The target is a nucleotide pyrophosphohydrolase from an unclassified Clostridium.

Target sequence: MLGDAIDKLAEYGDETYWRHYVKSSASDLVHLLSKTKEEKKSGKILESADRENFVELLADLIISADALSVSCGLDDSVSKEIKIRLKNI

Starting binder sequence: SLKKALDDLIAVFAKVRRVHLRMELKAIKEGDDAKLKKVFKHLKKVFAEVDAAQKKIKALGPSKEAEKAAEAMTKKLEKILKELEAAD

The two are predicted to dock like this:
């Protein structure tokens, strides 16, 4: 859980809003990764502009996914699952 | 090209979403629930417009018409982005 701000986002946005936001953000990230796949061949993983855009898309995805999990009432279950997977390392 | 037009649309829509999220978080910090509700309502409307445009573009297939539709939606989003940034 990323704090009280996420609870407010989930309250005002509802599940339908955050499903759409996550879907759009994830699609943009997939598009960027597909574009940069061929550039990795040269040993240049990310250009400066692509790196900044990647950071922003990841942040958007993380925030929106957390808001979605709260709006679905799944945030506790998601947190427990993450802890389980990390403990088994 | 249609690919270029779609890439431009995707990029500007991502910027619009980020500005809206920033405005939502600011309204939460300030305790301005009326503004928070207003910003959420606005982005819901923008999502509906983009979704409709994307469906139209898909139905047209690879064509000059699809390219023009993508460019038109991009121009709308650029105007929205400029207005949002000015109000911020």
């Amino acid at each position: 859980m990323l704090g009280d701000a996420i609870d407010k986002l989930a309250e005002y946005g509802d599940e339908t809003y955050w499903r759409h936001y996550v879907k759009s953000s994830a699609s943009d990230l997939v598009h960027l990764l597909s574009k940069t796949k061929e550039e990795k061949k040269s040993g240049k993983i990310l250009e400066s502009a692509d790196r900044e855009n990647f950071v922003e898309l990841l942040a958007d995805l993380i925030i929106s996914a957390d808001a979605l999990s709260v709006s679905c009432g799944l945030d506790d279950s998601v947190s427990k699952e993450i802890k389980i997977r990390l403990k088994n390392i | 090209s249609l690919k270029k037009a779609l890439d431009d649309l995707i990029a500007v829509f991502a910027k619009v979403r980020r500005v809206h999220l920033r405005m939502e978080l600011k309204a939460i910090k300030e305790g301005d629930d009326a503004k928070l509700k207003k910003v959420f309502k606005h982005l819901k409307k923008v999502f509906a417009e983009v979704d409709a445009a994307q469906k139209k573009i898909k139905a047209l297939g690879p064509s000059k018409e699809a390219e023009k539709a993508a460019e038109a939606m991009t121009k709308k989003l650029e105007k929205i982005l400029k207005e949002l940034e000015a109000a911020d």

All structures and changes in binding described here were predicted by computation, and none was checked by experiment.

## Variant 1: I28M/F40L/K44N

With I28M/F40L/K44N, computed binding went down sharply from the starting design, the first reference. Binder I28 had rested against target K8 and L9, F40 had contacted target L9, Y12, G13, Y17 and W18, and K44 had formed a salt bridge with target D14. The variant could not be docked reliably. Losing the ring at 40 may have left that largely aromatic patch poorly filled.

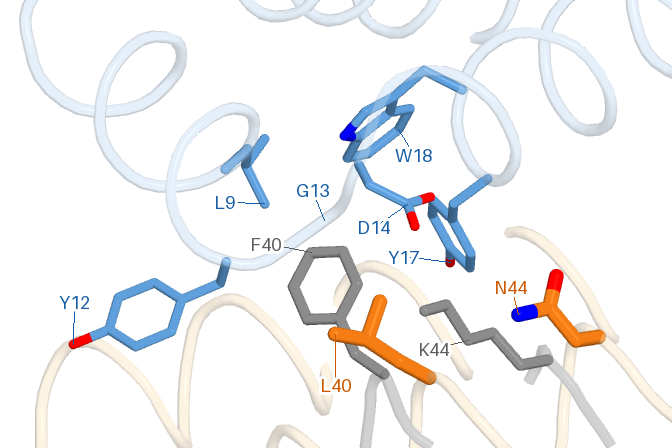
F40L and K44N near target Y12, D14 and Y17, with old side chains gray, new ones orange and target residues blue. Throughout, dashed lines are the polar contacts of just the one model drawn; only those that persist from model to model count as bonds in the text.

## Variant 2: D33H

D33H left computed binding about the same, and the reference stood. In the binder's second helix, histidine kept the hydrogen bond and packing with target Y12 but lost the salt bridge to target K8, suggesting that this charge pair contributed little.

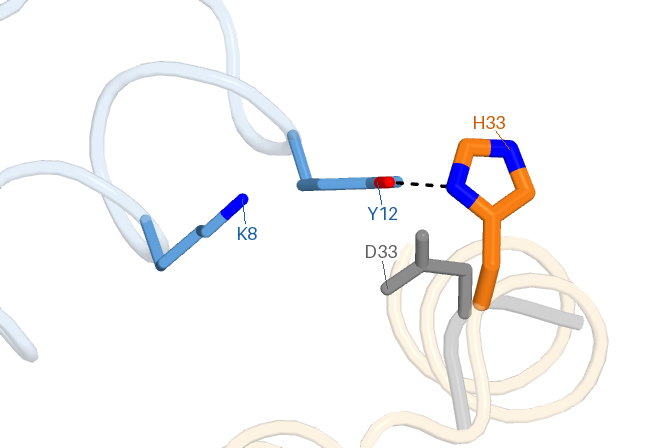
D33H beside target K8 and Y12.

## Variant 3: L21V/F40Q/L43F

L21V/F40Q/L43F strongly underperformed in silico, and its placement on the target was uncertain. Binder L21 had contacted target L9, Y21 and I63, while L43 had lain against target Y17 and Y21. A shorter side chain at 21, a polar one at 40 and a bulkier one at 43 could each have disturbed the hydrophobic core.

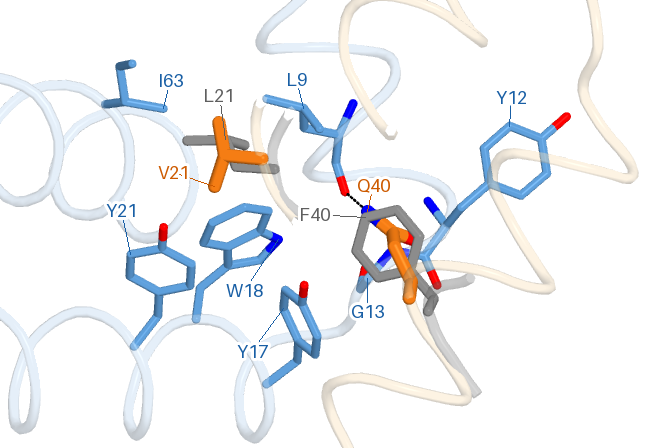
F40Q and L21V with target L9, Y12, Y21 and I63.

## Variant 4: I10V/L36E/F40W

The predicted effect of I10V/L36E/F40W was strongly negative, and no dependable complex emerged. Binder I10 had touched target D28, and L36 had leaned on target Y12. A charge beside that ring or an oversized indole at 40 may have been responsible.

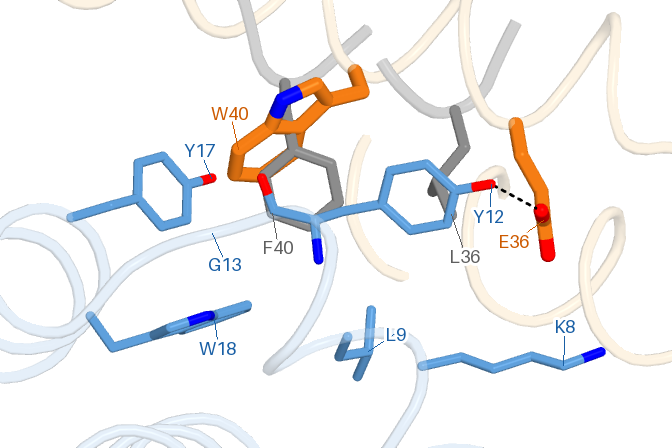
F40W and L36E near target K8, Y12 and Y17.

## Variant 5: K3A/R18H/K44G

K3A/R18H/K44G outperformed the reference in silico and replaced it. Binder position 3 had no stable target contact before or after. R18 had formed a salt bridge with target E56, whereas histidine only grazed target Y21 and D60. G44 gave up the salt bridge to target D14, and binder I10 loosened from target D28. These losses did not explain the gain, but they suggested that neither salt bridge was essential.

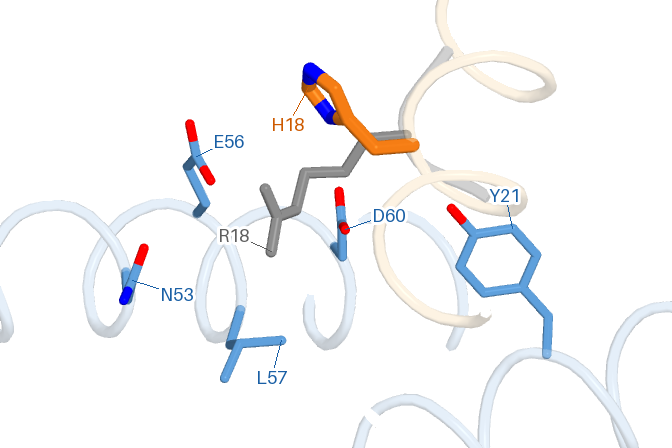
R18H near target Y21, E56 and D60.

## Variant 6: I10R

Computed binding went up with I10R, which became the reference. In the binder's first helix, isoleucine had only brushed target D28 and H31. Arginine lay against both, forming a salt bridge with D28 and a hydrogen bond to H31, and binder H18 gained a hydrogen bond to target E56. A long, positive side chain probably suited this polar, acidic site better than a short hydrophobe.

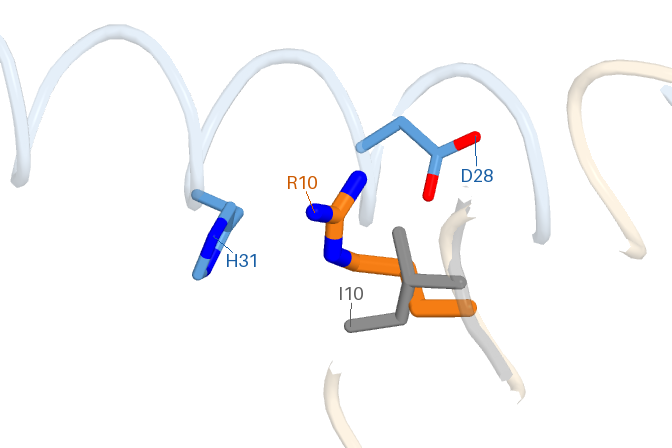
I10R beside target D28 and H31.

## Variant 7: F13L/A14V/L21F

F13L/A14V/L21F was expected to be a weaker binder than the reference. Binder position 13 still just skimmed target S24, and V14 settled against target D28. F21 kept leucine's hydrophobic partners but lost target D60. Nearby, binder R17 traded its backbone hydrogen bond with target Y21 for contacts with target S24, S25 and D60, and binder L25 left target L9. The larger side chains may have shifted the first helix.

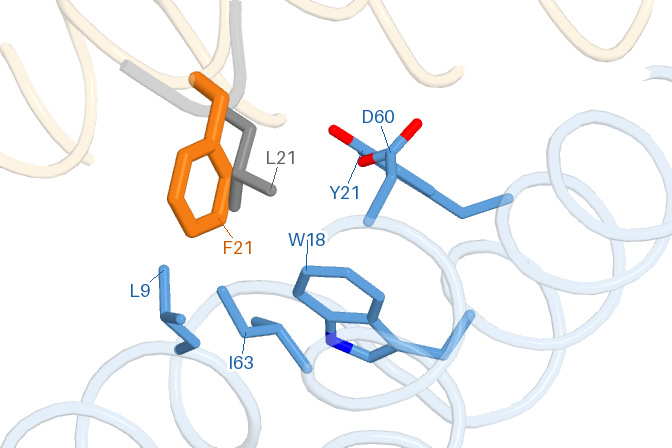
L21F among target L9, Y21, D60 and I63.

## Variant 8: D7T/R17T/L21A

D7T/R17T/L21A was computed to be highly unfavorable, with no trustworthy binding mode. Binder D7 had hydrogen-bonded to target H31, and R17 had lain along target Y21 and S24 while pairing with target D28. Threonine lacks arginine's reach and charge, and alanine at 21 probably left a hydrophobic gap.

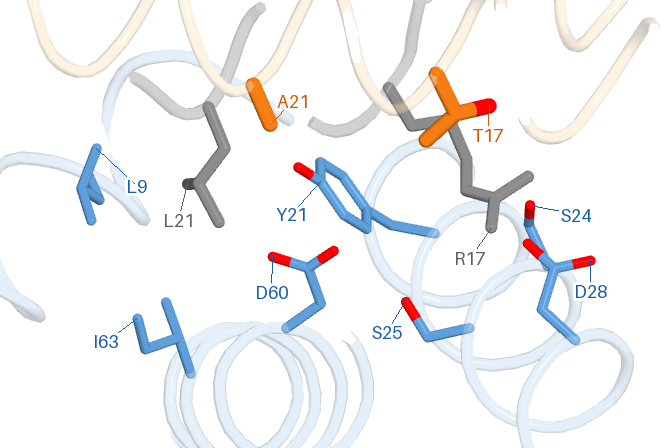
R17T and L21A near target L9, Y21, D28 and I63.

## Variant 9: D51E

The predicted effect of D51E was neutral, so it was not kept. Aspartate in the binder's second helix had no lasting target contact, and the longer glutamate only just reached target H20. Binder H18 lost its hydrogen bond to target E56 at no evident cost.

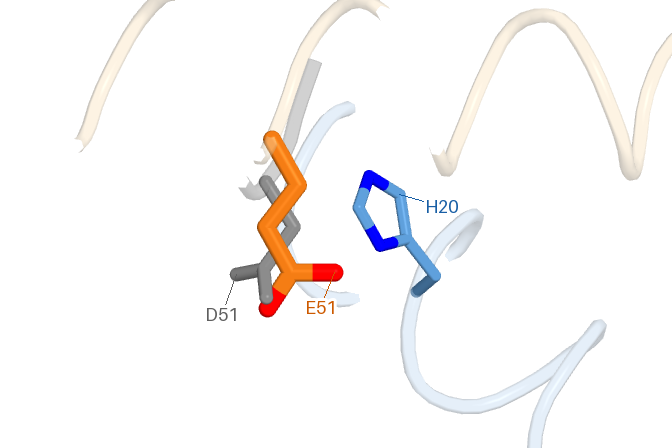
D51E near target H20.

## Variant 10: R10Y/I28P/F47W

Computed binding fell steeply with R10Y/I28P/F47W, and the modelled complex was unreliable. Tyrosine removed the charge facing target D28, and proline probably distorted the binder's first helix. Tryptophan may have crowded target Y17, H20 and Y21, where binder F47 had sat.

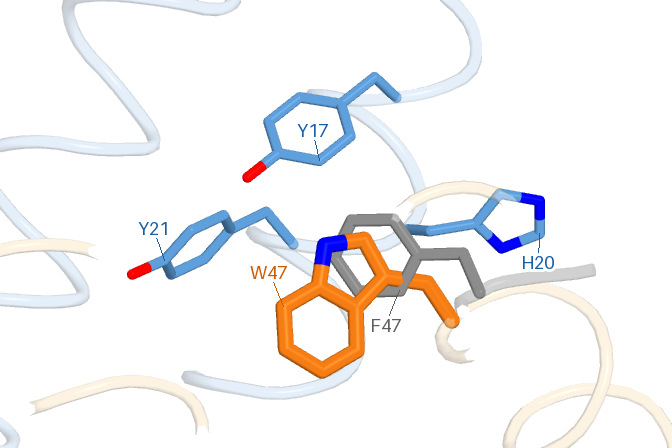
F47W against target Y17, H20 and Y21.

## Variant 11: L36I/K37M/F40W

L36I/K37M/F40W was expected to be a much weaker binder. Binder I36 kept target Y12 but lost target K8, and M37 hardly reached Y12, against which lysine had rested. Despite its size, W40 lost target L9 and W18, suggesting a poorer fit than phenylalanine. Binder H18 also lost its contacts with target E56 and D60.

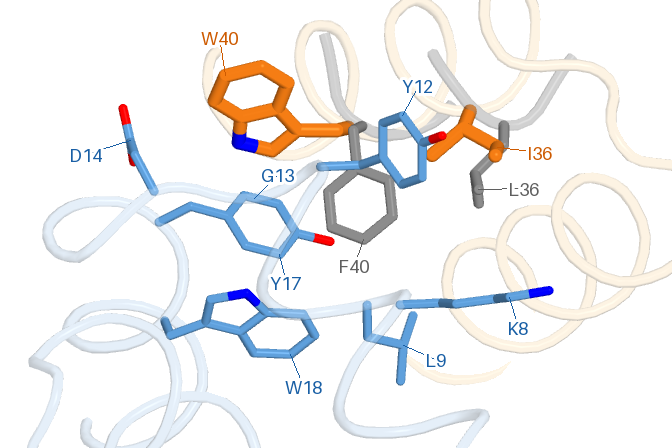
F40W and L36I with target K8, L9, Y12 and W18.

## Variant 12: V12A

V12A underperformed the reference in silico. Neither side chain at this first-helix binder position made steady contact with the target. Binder H18 lost its hydrogen bond to target E56, but that had been harmless with D51E, so the contacts left the decline unexplained.

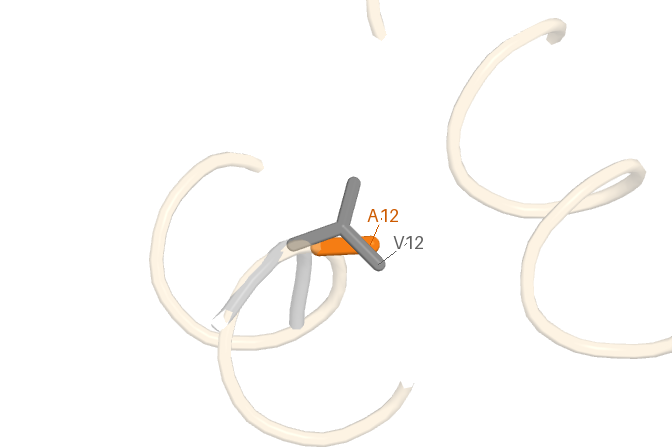
V12A, with no target residue close enough to draw.

## Variant 13: R10K/F13L/H18M

R10K/F13L/H18M was computed to be roughly neutral and was not carried forward. Binder K10 lost arginine's contacts with target D28 and H31, and L13 still grazed target S24. M18 exchanged hydrogen bonds for packing against target E56, L57 and D60, while binder R17 gained a salt bridge to D60. Gains and losses may have cancelled.

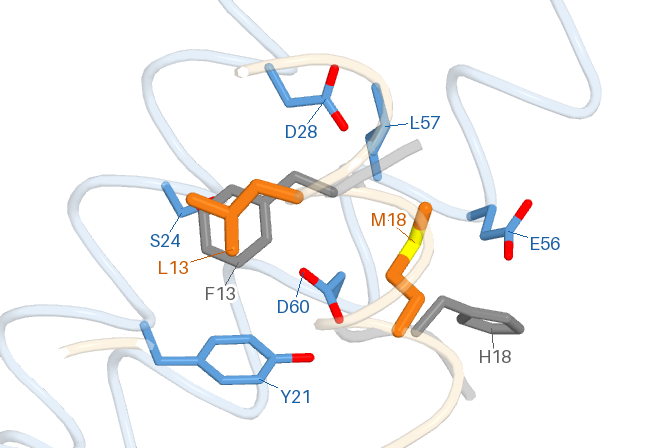
H18M and F13L near target S24, E56, L57 and D60.

## Variant 14: H20A/E71Q/A87L

The predicted effect of H20A/E71Q/A87L was positive, making it the new reference. None of these binder positions, one in the first helix and two in the third, held a target contact before or after. Binder F13 settled onto target S24, while binder D7 lost its hydrogen bond to target H31 and binder D33 eased away from target Y12. The benefit may have come indirectly, through the binder's own fold.

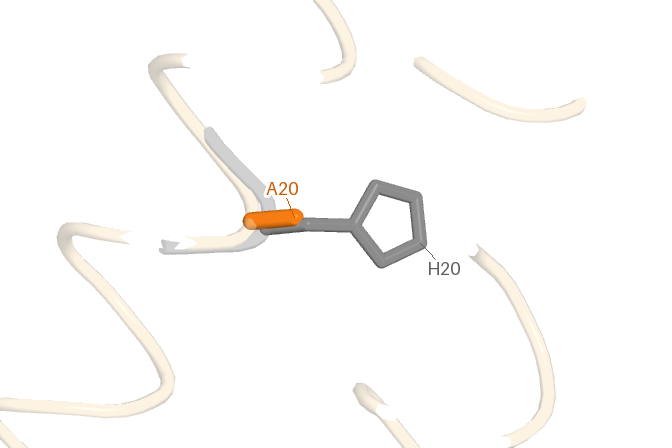
H20A, with no target residue near enough to show.

## Variant 15: L21Y/K37T/L43N

L21Y/K37T/L43N underperformed in silico by a wide margin. Binder Y21 kept target L9 and I63 but lost target Y21 and D60. Binder N43 also lost the target's Y21, and T37 scarcely reached target Y12. Adding polar groups and uncovering the target's Y21 ring probably weakened the hydrophobic core.

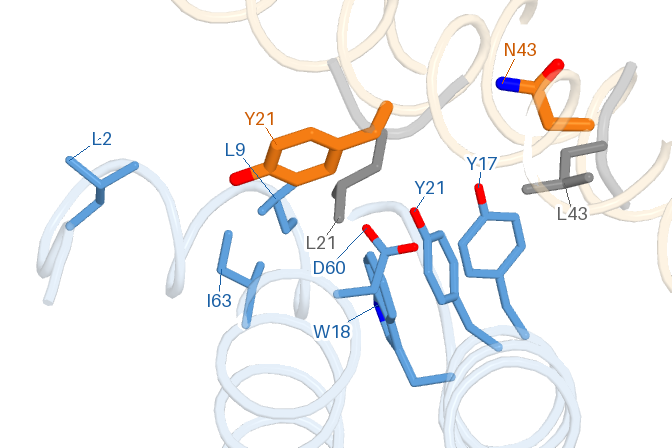
L21Y and L43N around target L9, Y17, Y21 and I63.

## Variant 16: I80T

I80T made no appreciable difference to computed binding, and the reference was retained. Neither residue at this position in the binder's third helix had a stable target contact.

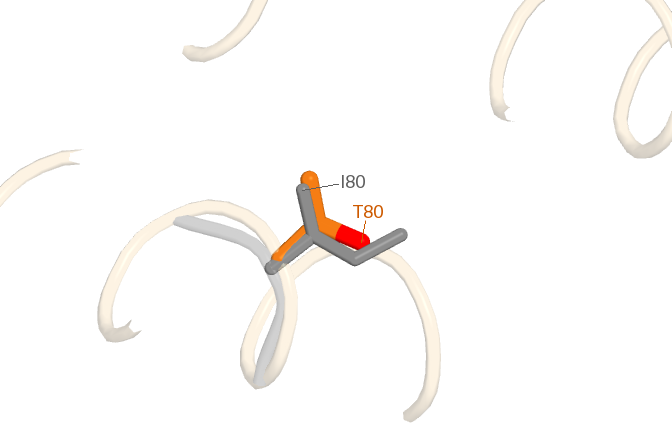
I80T, with no target residue within drawing range.

## Final design and target preferences

The best design was variant 14, carrying K3A/I10R/R18H/H20A/K44G/E71Q/A87L. It was expected to be a much stronger binder than the starting design, and its interface was predicted with confidence.

Final binder sequence: SLAKALDDLRAVFAKVRHVALRMELKAIKEGDDAKLKKVFKHLGKVFAEVDAAQKKIKALGPSKEAEKAAQAMTKKLEKILKELEALD

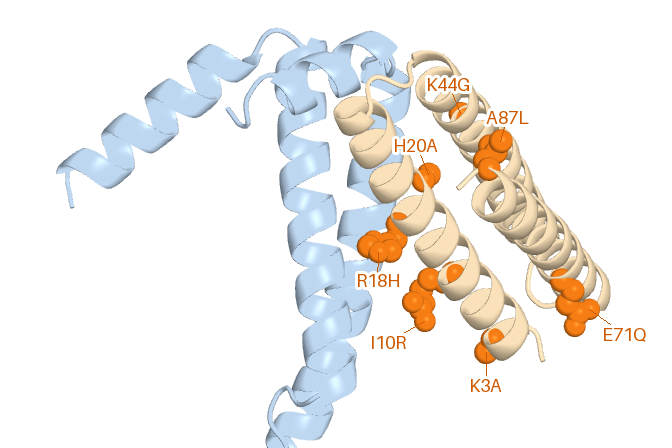
The final complex, with the target pale blue, the binder pale orange and side chains that differ from the start as orange spheres.

The predictions favored a closely fitted hydrophobic core: binder L21, L25 and I28 around target L9, and binder L36, F40, L43 and F47 across target Y12, Y17, W18 and Y21. Every variant that replaced L21 or F40 fared worse, whether the substitute was smaller, larger or more polar, although neither position was mutated alone.

Beside the core, the predictions favored arginine at binder positions 10 and 17, facing target D28 and H31, with I10R the only gain traced to a single mutation. Binder position 18 accommodated histidine or methionine, and the salt bridges from 33 and 44 appeared dispensable. The changes to avoid were resizing the core side chains or making them polar, placing proline in the first helix, and trimming V12 to alanine despite its lack of target contacts.